Redesigning a minibinder against a Pseudomonas DUF3630 family protein

Target, the DUF3630 protein or one domain of it: MVRIEVSEEADWTLFEDVARVLEQGLGGCWKERLNGQDQRYWNLLVDEHTLTLHLEHYLGISVDIPDGADDIARRVCALLKQPLCG

Starting binder, 63 residues: NHLYLNRLGMTKERVISKYGYSEEVEEIFEYLDQKVEEAGDPEKAFLEAMSDLYKFIEENFLQ

Computed backbone of the complex, before any changes:
């Protein structure tokens, strides 16, 4: 699992903007949306891979991408203008 | 339970990166892992575990 950092702040508006960008840019569909009081974990299915967009209070926003989905990881980084974490 | 335990492991790395390593961080994550492992409802337990972690962060890093 590779994690792409989006923000150090748990900004709900940014989270929703990122969710829209990922869905529209990757052409996926949301399979599961887990919503807690201070956290969100939303699963986006893209081709045969499931990404998790998550917001964690005091930790911020990031995207988890399964190993073996390098093309998807590059597309996510391009869409969000973030470097790959390595 | 594997999904949620994996998420806790990734979250632990992020806590250490942002707030630093300590024995207290190790101990809280051992507690959180056990809480999720023992739960009959792992999803609910995971959400409760994350709430407990946020209190720990407030008390230990944000005072």
């Amino acid at each position: 699992m590779v994690r792409i950092e989006v923000s150090e702040e748990a900004d709900w508006t940014l989270f929703e903007d990122v969710a829209r960008v990922l869905e529209q840019g990757l052409g996926g569909c949301w399979k599961e949306r887990l919503n807690g009081q201070d956290q969100r974990y939303w699963n986006l299915l893209v081709d045969e891979h499931t990404l998790t967009l998550h917001l964690e209070h005091y930790l911020g926003i990031s995207v988890d991408i399964p190993d073996g989905a390098d093309d998807i990881a590059r597309r996510v980084c391009a869409l969000l203008k973030q470097p790959l974490c390595g | 339970n594997h999904l949620y335990l994996n998420r806790l492991g990734m979250t632990k790395e992020r806590v250490i990166s942002k707030y630093g390593y300590s024995e207290e961080v190790e101990e809280i994550f051992e507690y959180l892992d056990q809480k999720v492992e023992e739960a009959g409802d792992p999803e609910k337990a995971f959400l409760e575990a994350m709430s407990d972690l946020y209190k720990f962060i407030e008390e230990n890093f944000l005072q």

The binder's first and third helices lay against the target's strands and adjoining loops. There the target offered L34, Y41, Y58 and L59 for packing, among acidic residues including E5, D38 and E56. All structures were computer models, and the binding outcomes were predicted from them, not measured.

The first candidate was N6→H/Y19→D. Binder N6 grazed target M1, and Y19 hydrogen-bonded to the backbone of target Y58. Predicted binding was reduced, so the starting design remained the running best. The complex could not be modeled reliably, leaving the cause open.

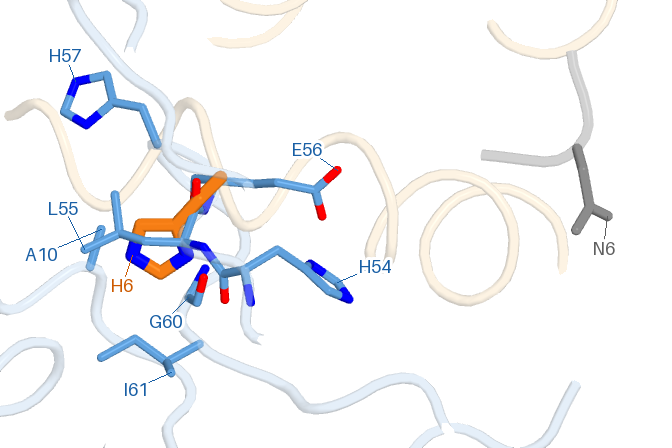
N6→H overlaid on the earlier pose, with the old side chain gray, the new one orange, and target residues including H54, E56 and H57 blue. Each close-up shows one of several predicted models, with close polar atoms joined by dashes; the text follows the consensus of the predictions, so the two can differ.

R14→Y replaced an arginine that formed salt bridges with target E5 and E56 and bonded to the backbone of target L59. This poorer predicted binder was dropped. Its placement was uncertain, but losing a positive charge beside acidic residues was a plausible cost.

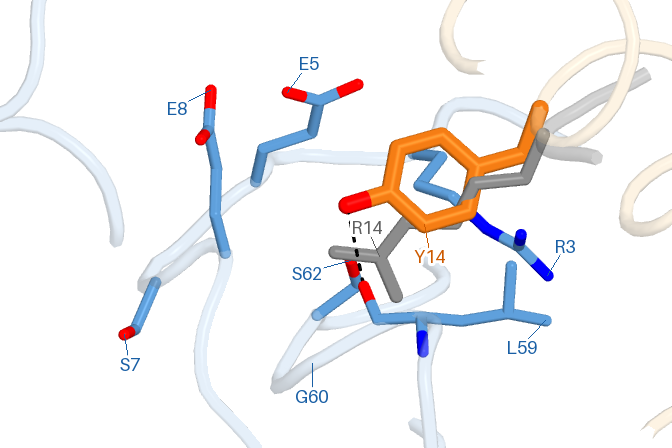
R14→Y with target R3, E5, E8 and L59.

R7→H changed a first-helix residue resting on target Y41. Predicted binding was essentially unchanged, and arginine stayed. Histidine lay against target H54 instead, while binder T11 and R14 lost their bonds to target E56, perhaps an even trade.

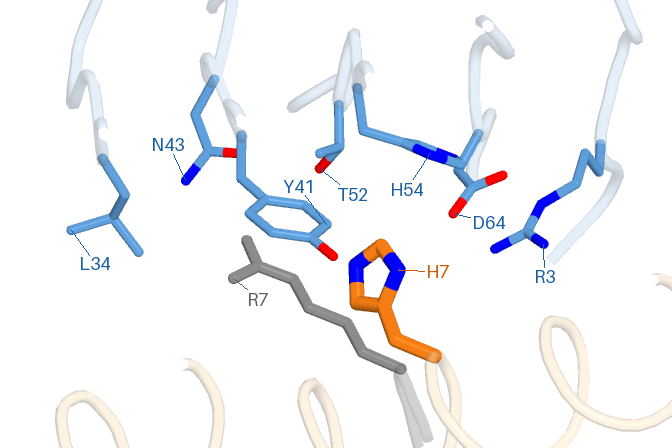
R7→H with target Y41, T52 and H54.

R7→Y exchanged the same arginine beside target Y41. The candidate was a better predicted binder and became the running best. Tyrosine contacted target L34, Y41 and T52 and hydrogen-bonded to target N43, while binder T11 gained a bond to target Y41. A large ring with a polar tip probably fitted this strand surface better than arginine or histidine.

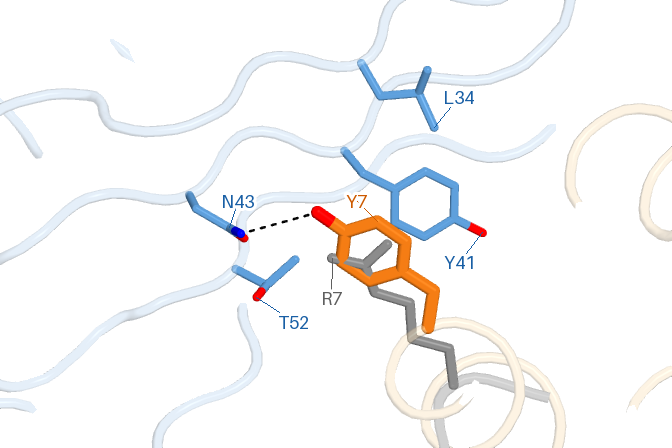
R7→Y with target L34, Y41, N43 and T52.

Next came E13→T/R14→D/Y19→I. Binder E13 skimmed target R3, R14 bonded to target H54, E56, S62 and nearby backbone, and Y19 held the backbone of target Y58. Predicted binding was greatly reduced, and none was kept. No dependable pose emerged. Aspartate may have repelled the target's acids, although the three effects could not be separated.

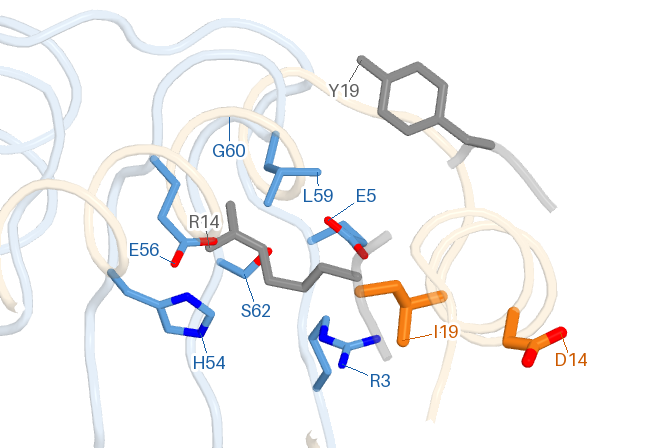
R14→D/Y19→I overlaid on the earlier pose, with target E5, H54, E56 and L59.

I28→Q/S51→D/K55→E altered second- and third-helix residues that had no lasting target contact. Together they were predicted to strengthen binding, and all joined Y7 in the running best. Q28 and E55 stayed clear of the target, and D51 sat near the like-charged target D38. Binder M50 gained contact with target Q39, and Y54 bonded to the backbone of target D38, but R14 and Y19 lost bonds. These contacts did not clearly explain the gain.

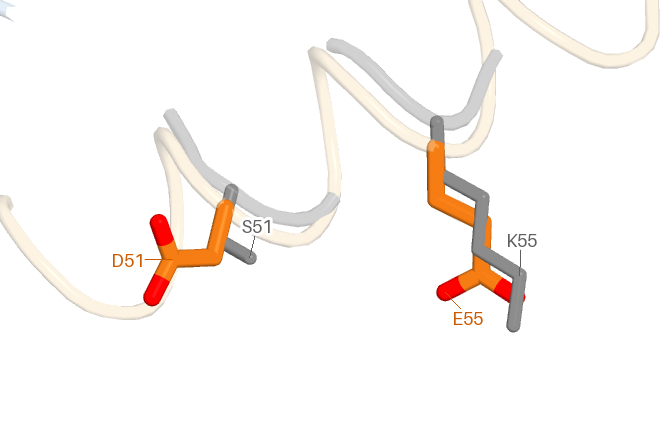
S51→D/K55→E, with no target residue near enough to draw.

L47→N replaced a third-helix leucine lying against target L34 and Q39. It was predicted to weaken binding, so leucine was retained. Asparagine hydrogen-bonded to target Q39, which apparently did not repay the lost nonpolar packing.

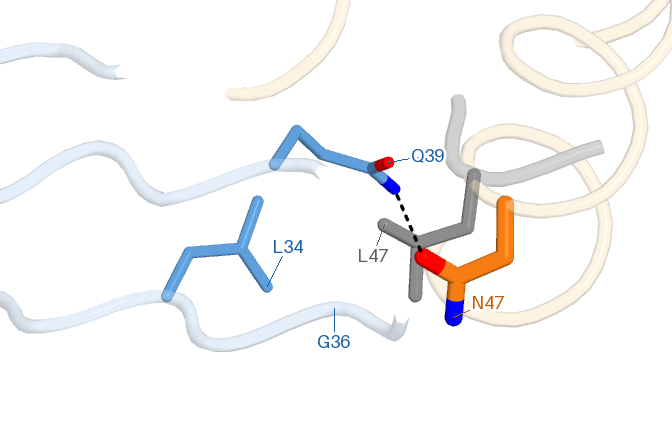
L47→N with target L34, G36 and Q39.

In E13→W/M50→R, the old glutamate only brushed target R3, and the methionine rested on target Q39. Predicted binding stayed about level, and the running best stood. W13 leaned on target R3 and R50 formed a salt bridge with target D38. Losses elsewhere, including binder T11's bond to target E56, may have canceled those gains.

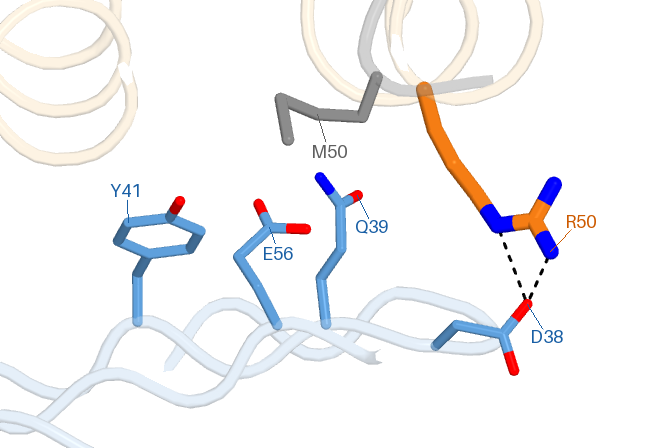
M50→R with target D38, Q39, Y41 and E56.

E23→K reversed a second-helix charge that made no regular contact with the target. The candidate was neither a better nor a poorer predicted binder and was set aside. Lysine also stayed out of the interface, which probably explained the indifference.

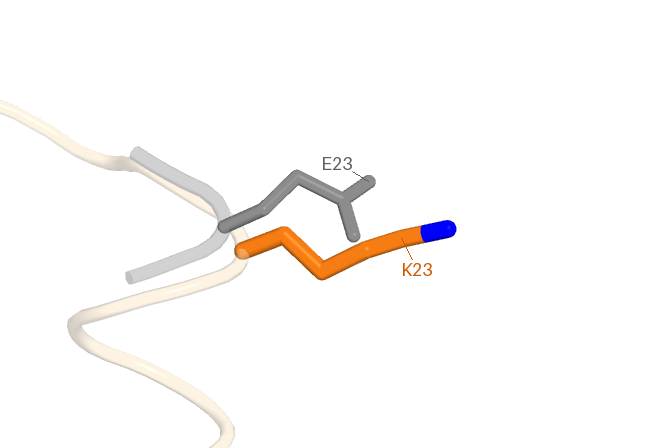
E23→K, with no target residue within drawing distance.

Y19→F/E43→D changed a tyrosine at the fringe of target Y58 and L59 and a third-helix glutamate lying on target L34. Predicted binding was sharply reduced, and the pair was discarded. F19 still grazed target L59, but D43 had no stable contact. Aspartate, one carbon shorter, may have been unable to reach the target leucine.

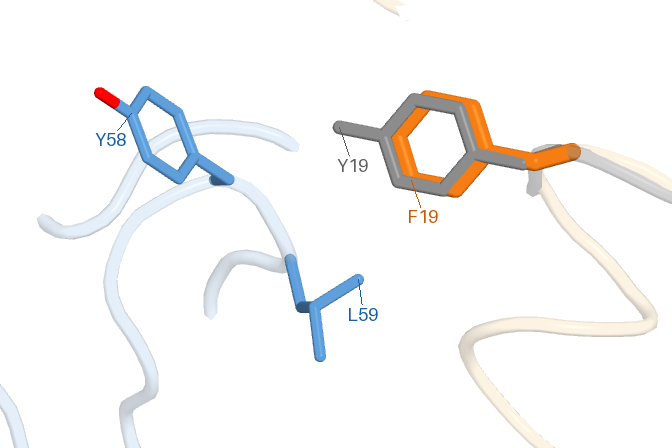
Y19→F with target Y58 and L59.

Y4→E/E43→R/E58→F involved both ends of the interface. Binder Y4 and E43 touched target L34, while E58 both packed against and hydrogen-bonded to target Y58. Predicted binding was about the same, so nothing was carried forward. R43 kept the contact with target L34 and paired with target E32, E4 lost touch, and F58 retained only packing. The new salt bridge may have balanced the losses.

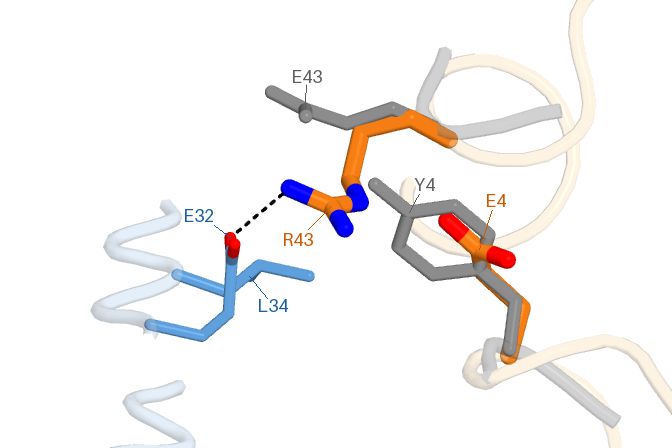
E43→R/Y4→E with target E32 and L34.

Y54→R/E58→D changed the third helix. Binder Y54 nestled among target D38, H57 and Y58 and bonded to the D38 backbone, while E58 bonded to target Y58. The result was a far poorer predicted binder and was not kept. R54 touched only target Y58, and D58 made no persistent contact, suggesting a loosened hold on the target's loops.

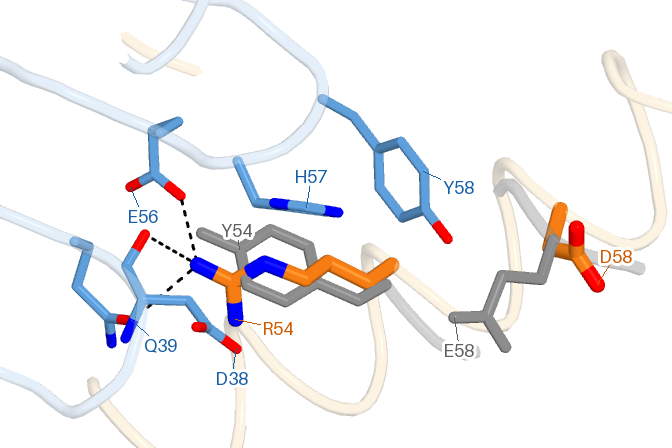
Y54→R/E58→D with target D38, H57 and Y58.

Y54→N/I57→W replaced that same loop-binding tyrosine and an isoleucine resting on target Y58. The pair was predicted to weaken binding greatly, and the running best held. W57 reached target Y58 and L59, but N54 touched only target Y58, and binder V15 lost target L59. Both candidates lacking Y54 gave up its contacts with target D38 and H57, pointing to its importance without isolating it.

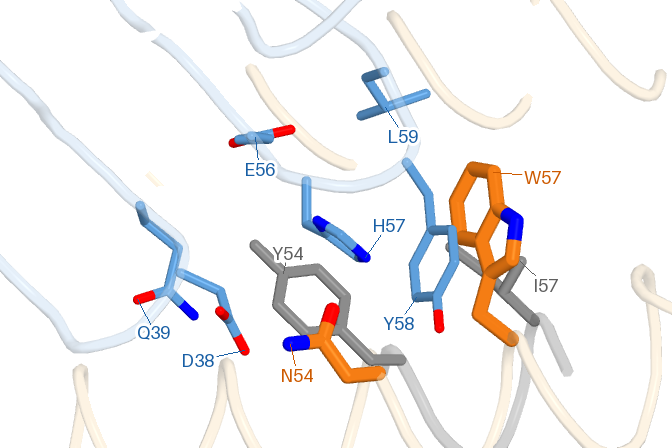
Y54→N/I57→W with target D38, H57, Y58 and L59.

In T11→K/K18→Y, the old threonine hydrogen-bonded to target Y41 and E56, and the lysine to the backbone of target Y58. Predicted binding was much reduced, so both original residues stayed. The binder could not be placed with confidence. A long lysine may have crowded threonine's space, or the charge of K18 may have been missed.

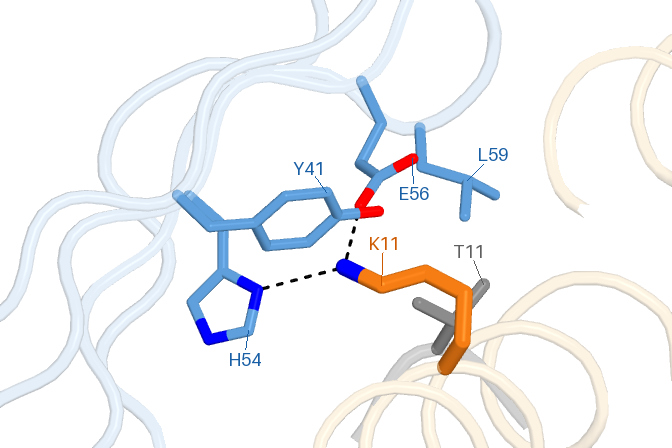
T11→K with target Y41, H54, E56 and L59.

Y7→F/S17→Y/L47→V followed. Binder Y7 touched target L34 and Y41 and bonded to target N43, S17 skimmed target R3, and L47 lay on target L34 and Q39. This much poorer predicted binder was dropped. F7 contacted target Y41, N43 and T52 without the hydrogen bond, Y17 grazed target E5, and V47 scarcely reached target Q39. The missing hydroxyl at 7 and the shorter side chain at 47 were both plausible causes.

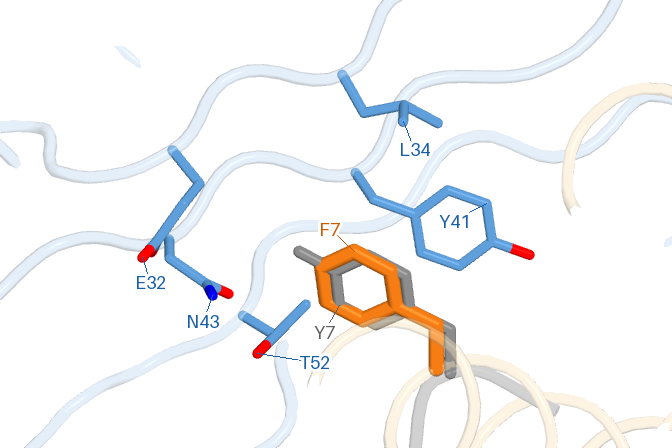
Y7→F with target L34, Y41, N43 and T52.

Y19→F/G40→K changed the tyrosine bordering target Y58 and L59 and a loop glycine with no sustained target contact. Predicted binding was greatly improved, making this the running best. F19 merely brushed target L59, and K40 found no steady partner, so their own contacts did not explain the gain. Elsewhere, binder M10 reached target H54, and R14 left that histidine for a salt bridge with target E5. Neither replacement was tested alone, but the contrast with Y19→F/E43→D suggested that D43 had been the liability there.

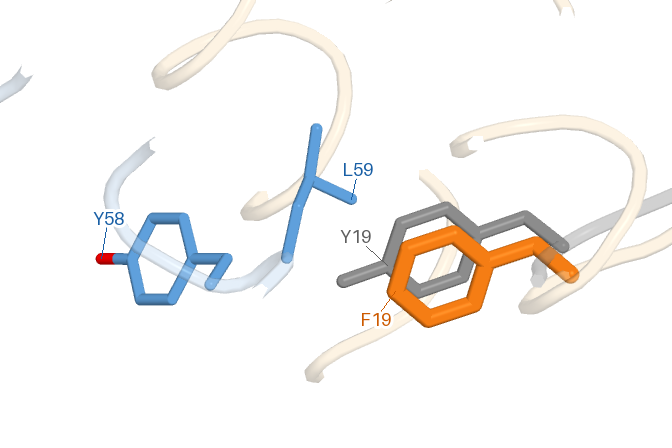
Y19→F beside target Y58 and L59.

That candidate was the best overall and a far better predicted binder than the starting design. It carried R7→Y/Y19→F/I28→Q/G40→K/S51→D/K55→E.

Final sequence: NHLYLNYLGMTKERVISKFGYSEEVEEQFEYLDQKVEEAKDPEKAFLEAMDDLYEFIEENFLQ

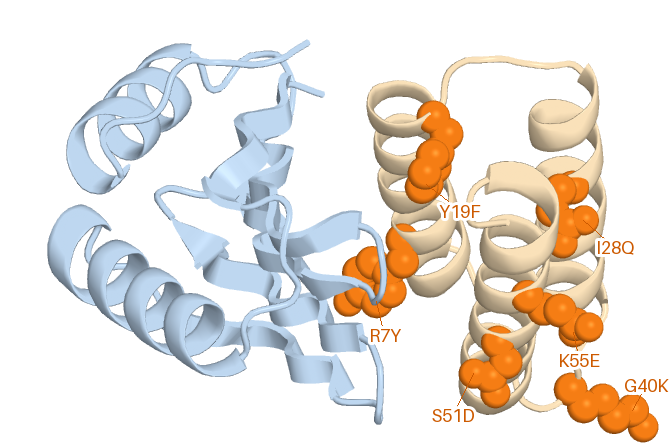
The whole final complex, with the target pale blue, the binder pale orange and side chains that differ from the start as orange spheres.

On the binder's first helix, the predictions favored tyrosine at 7, covering target L34, Y41 and T52 and bonding to target N43. This was the only gain traced to a single replacement. They also favored a small hydrogen-bonding threonine at 11 and positive side chains at 14 and 18, which in the final model paired with the acidic patch of target E5 and E8. On the third helix, they favored a side chain at 43 long enough to reach target L34, leucine at 47, and tyrosine at 54 among the target's loops, with binder I57, E58 and L62 gathered around target Y58.

The predictions argued against removing R14 or putting a small polar residue at 47. Less certainly, because the replacements came in groups, they argued against shortening 43 or giving up T11, K18 or Y54. Added salt bridges did not reliably improve predicted binding when other contacts were lost, whereas some combinations at or beyond the edge of the interface improved it while leaving the central residues in place.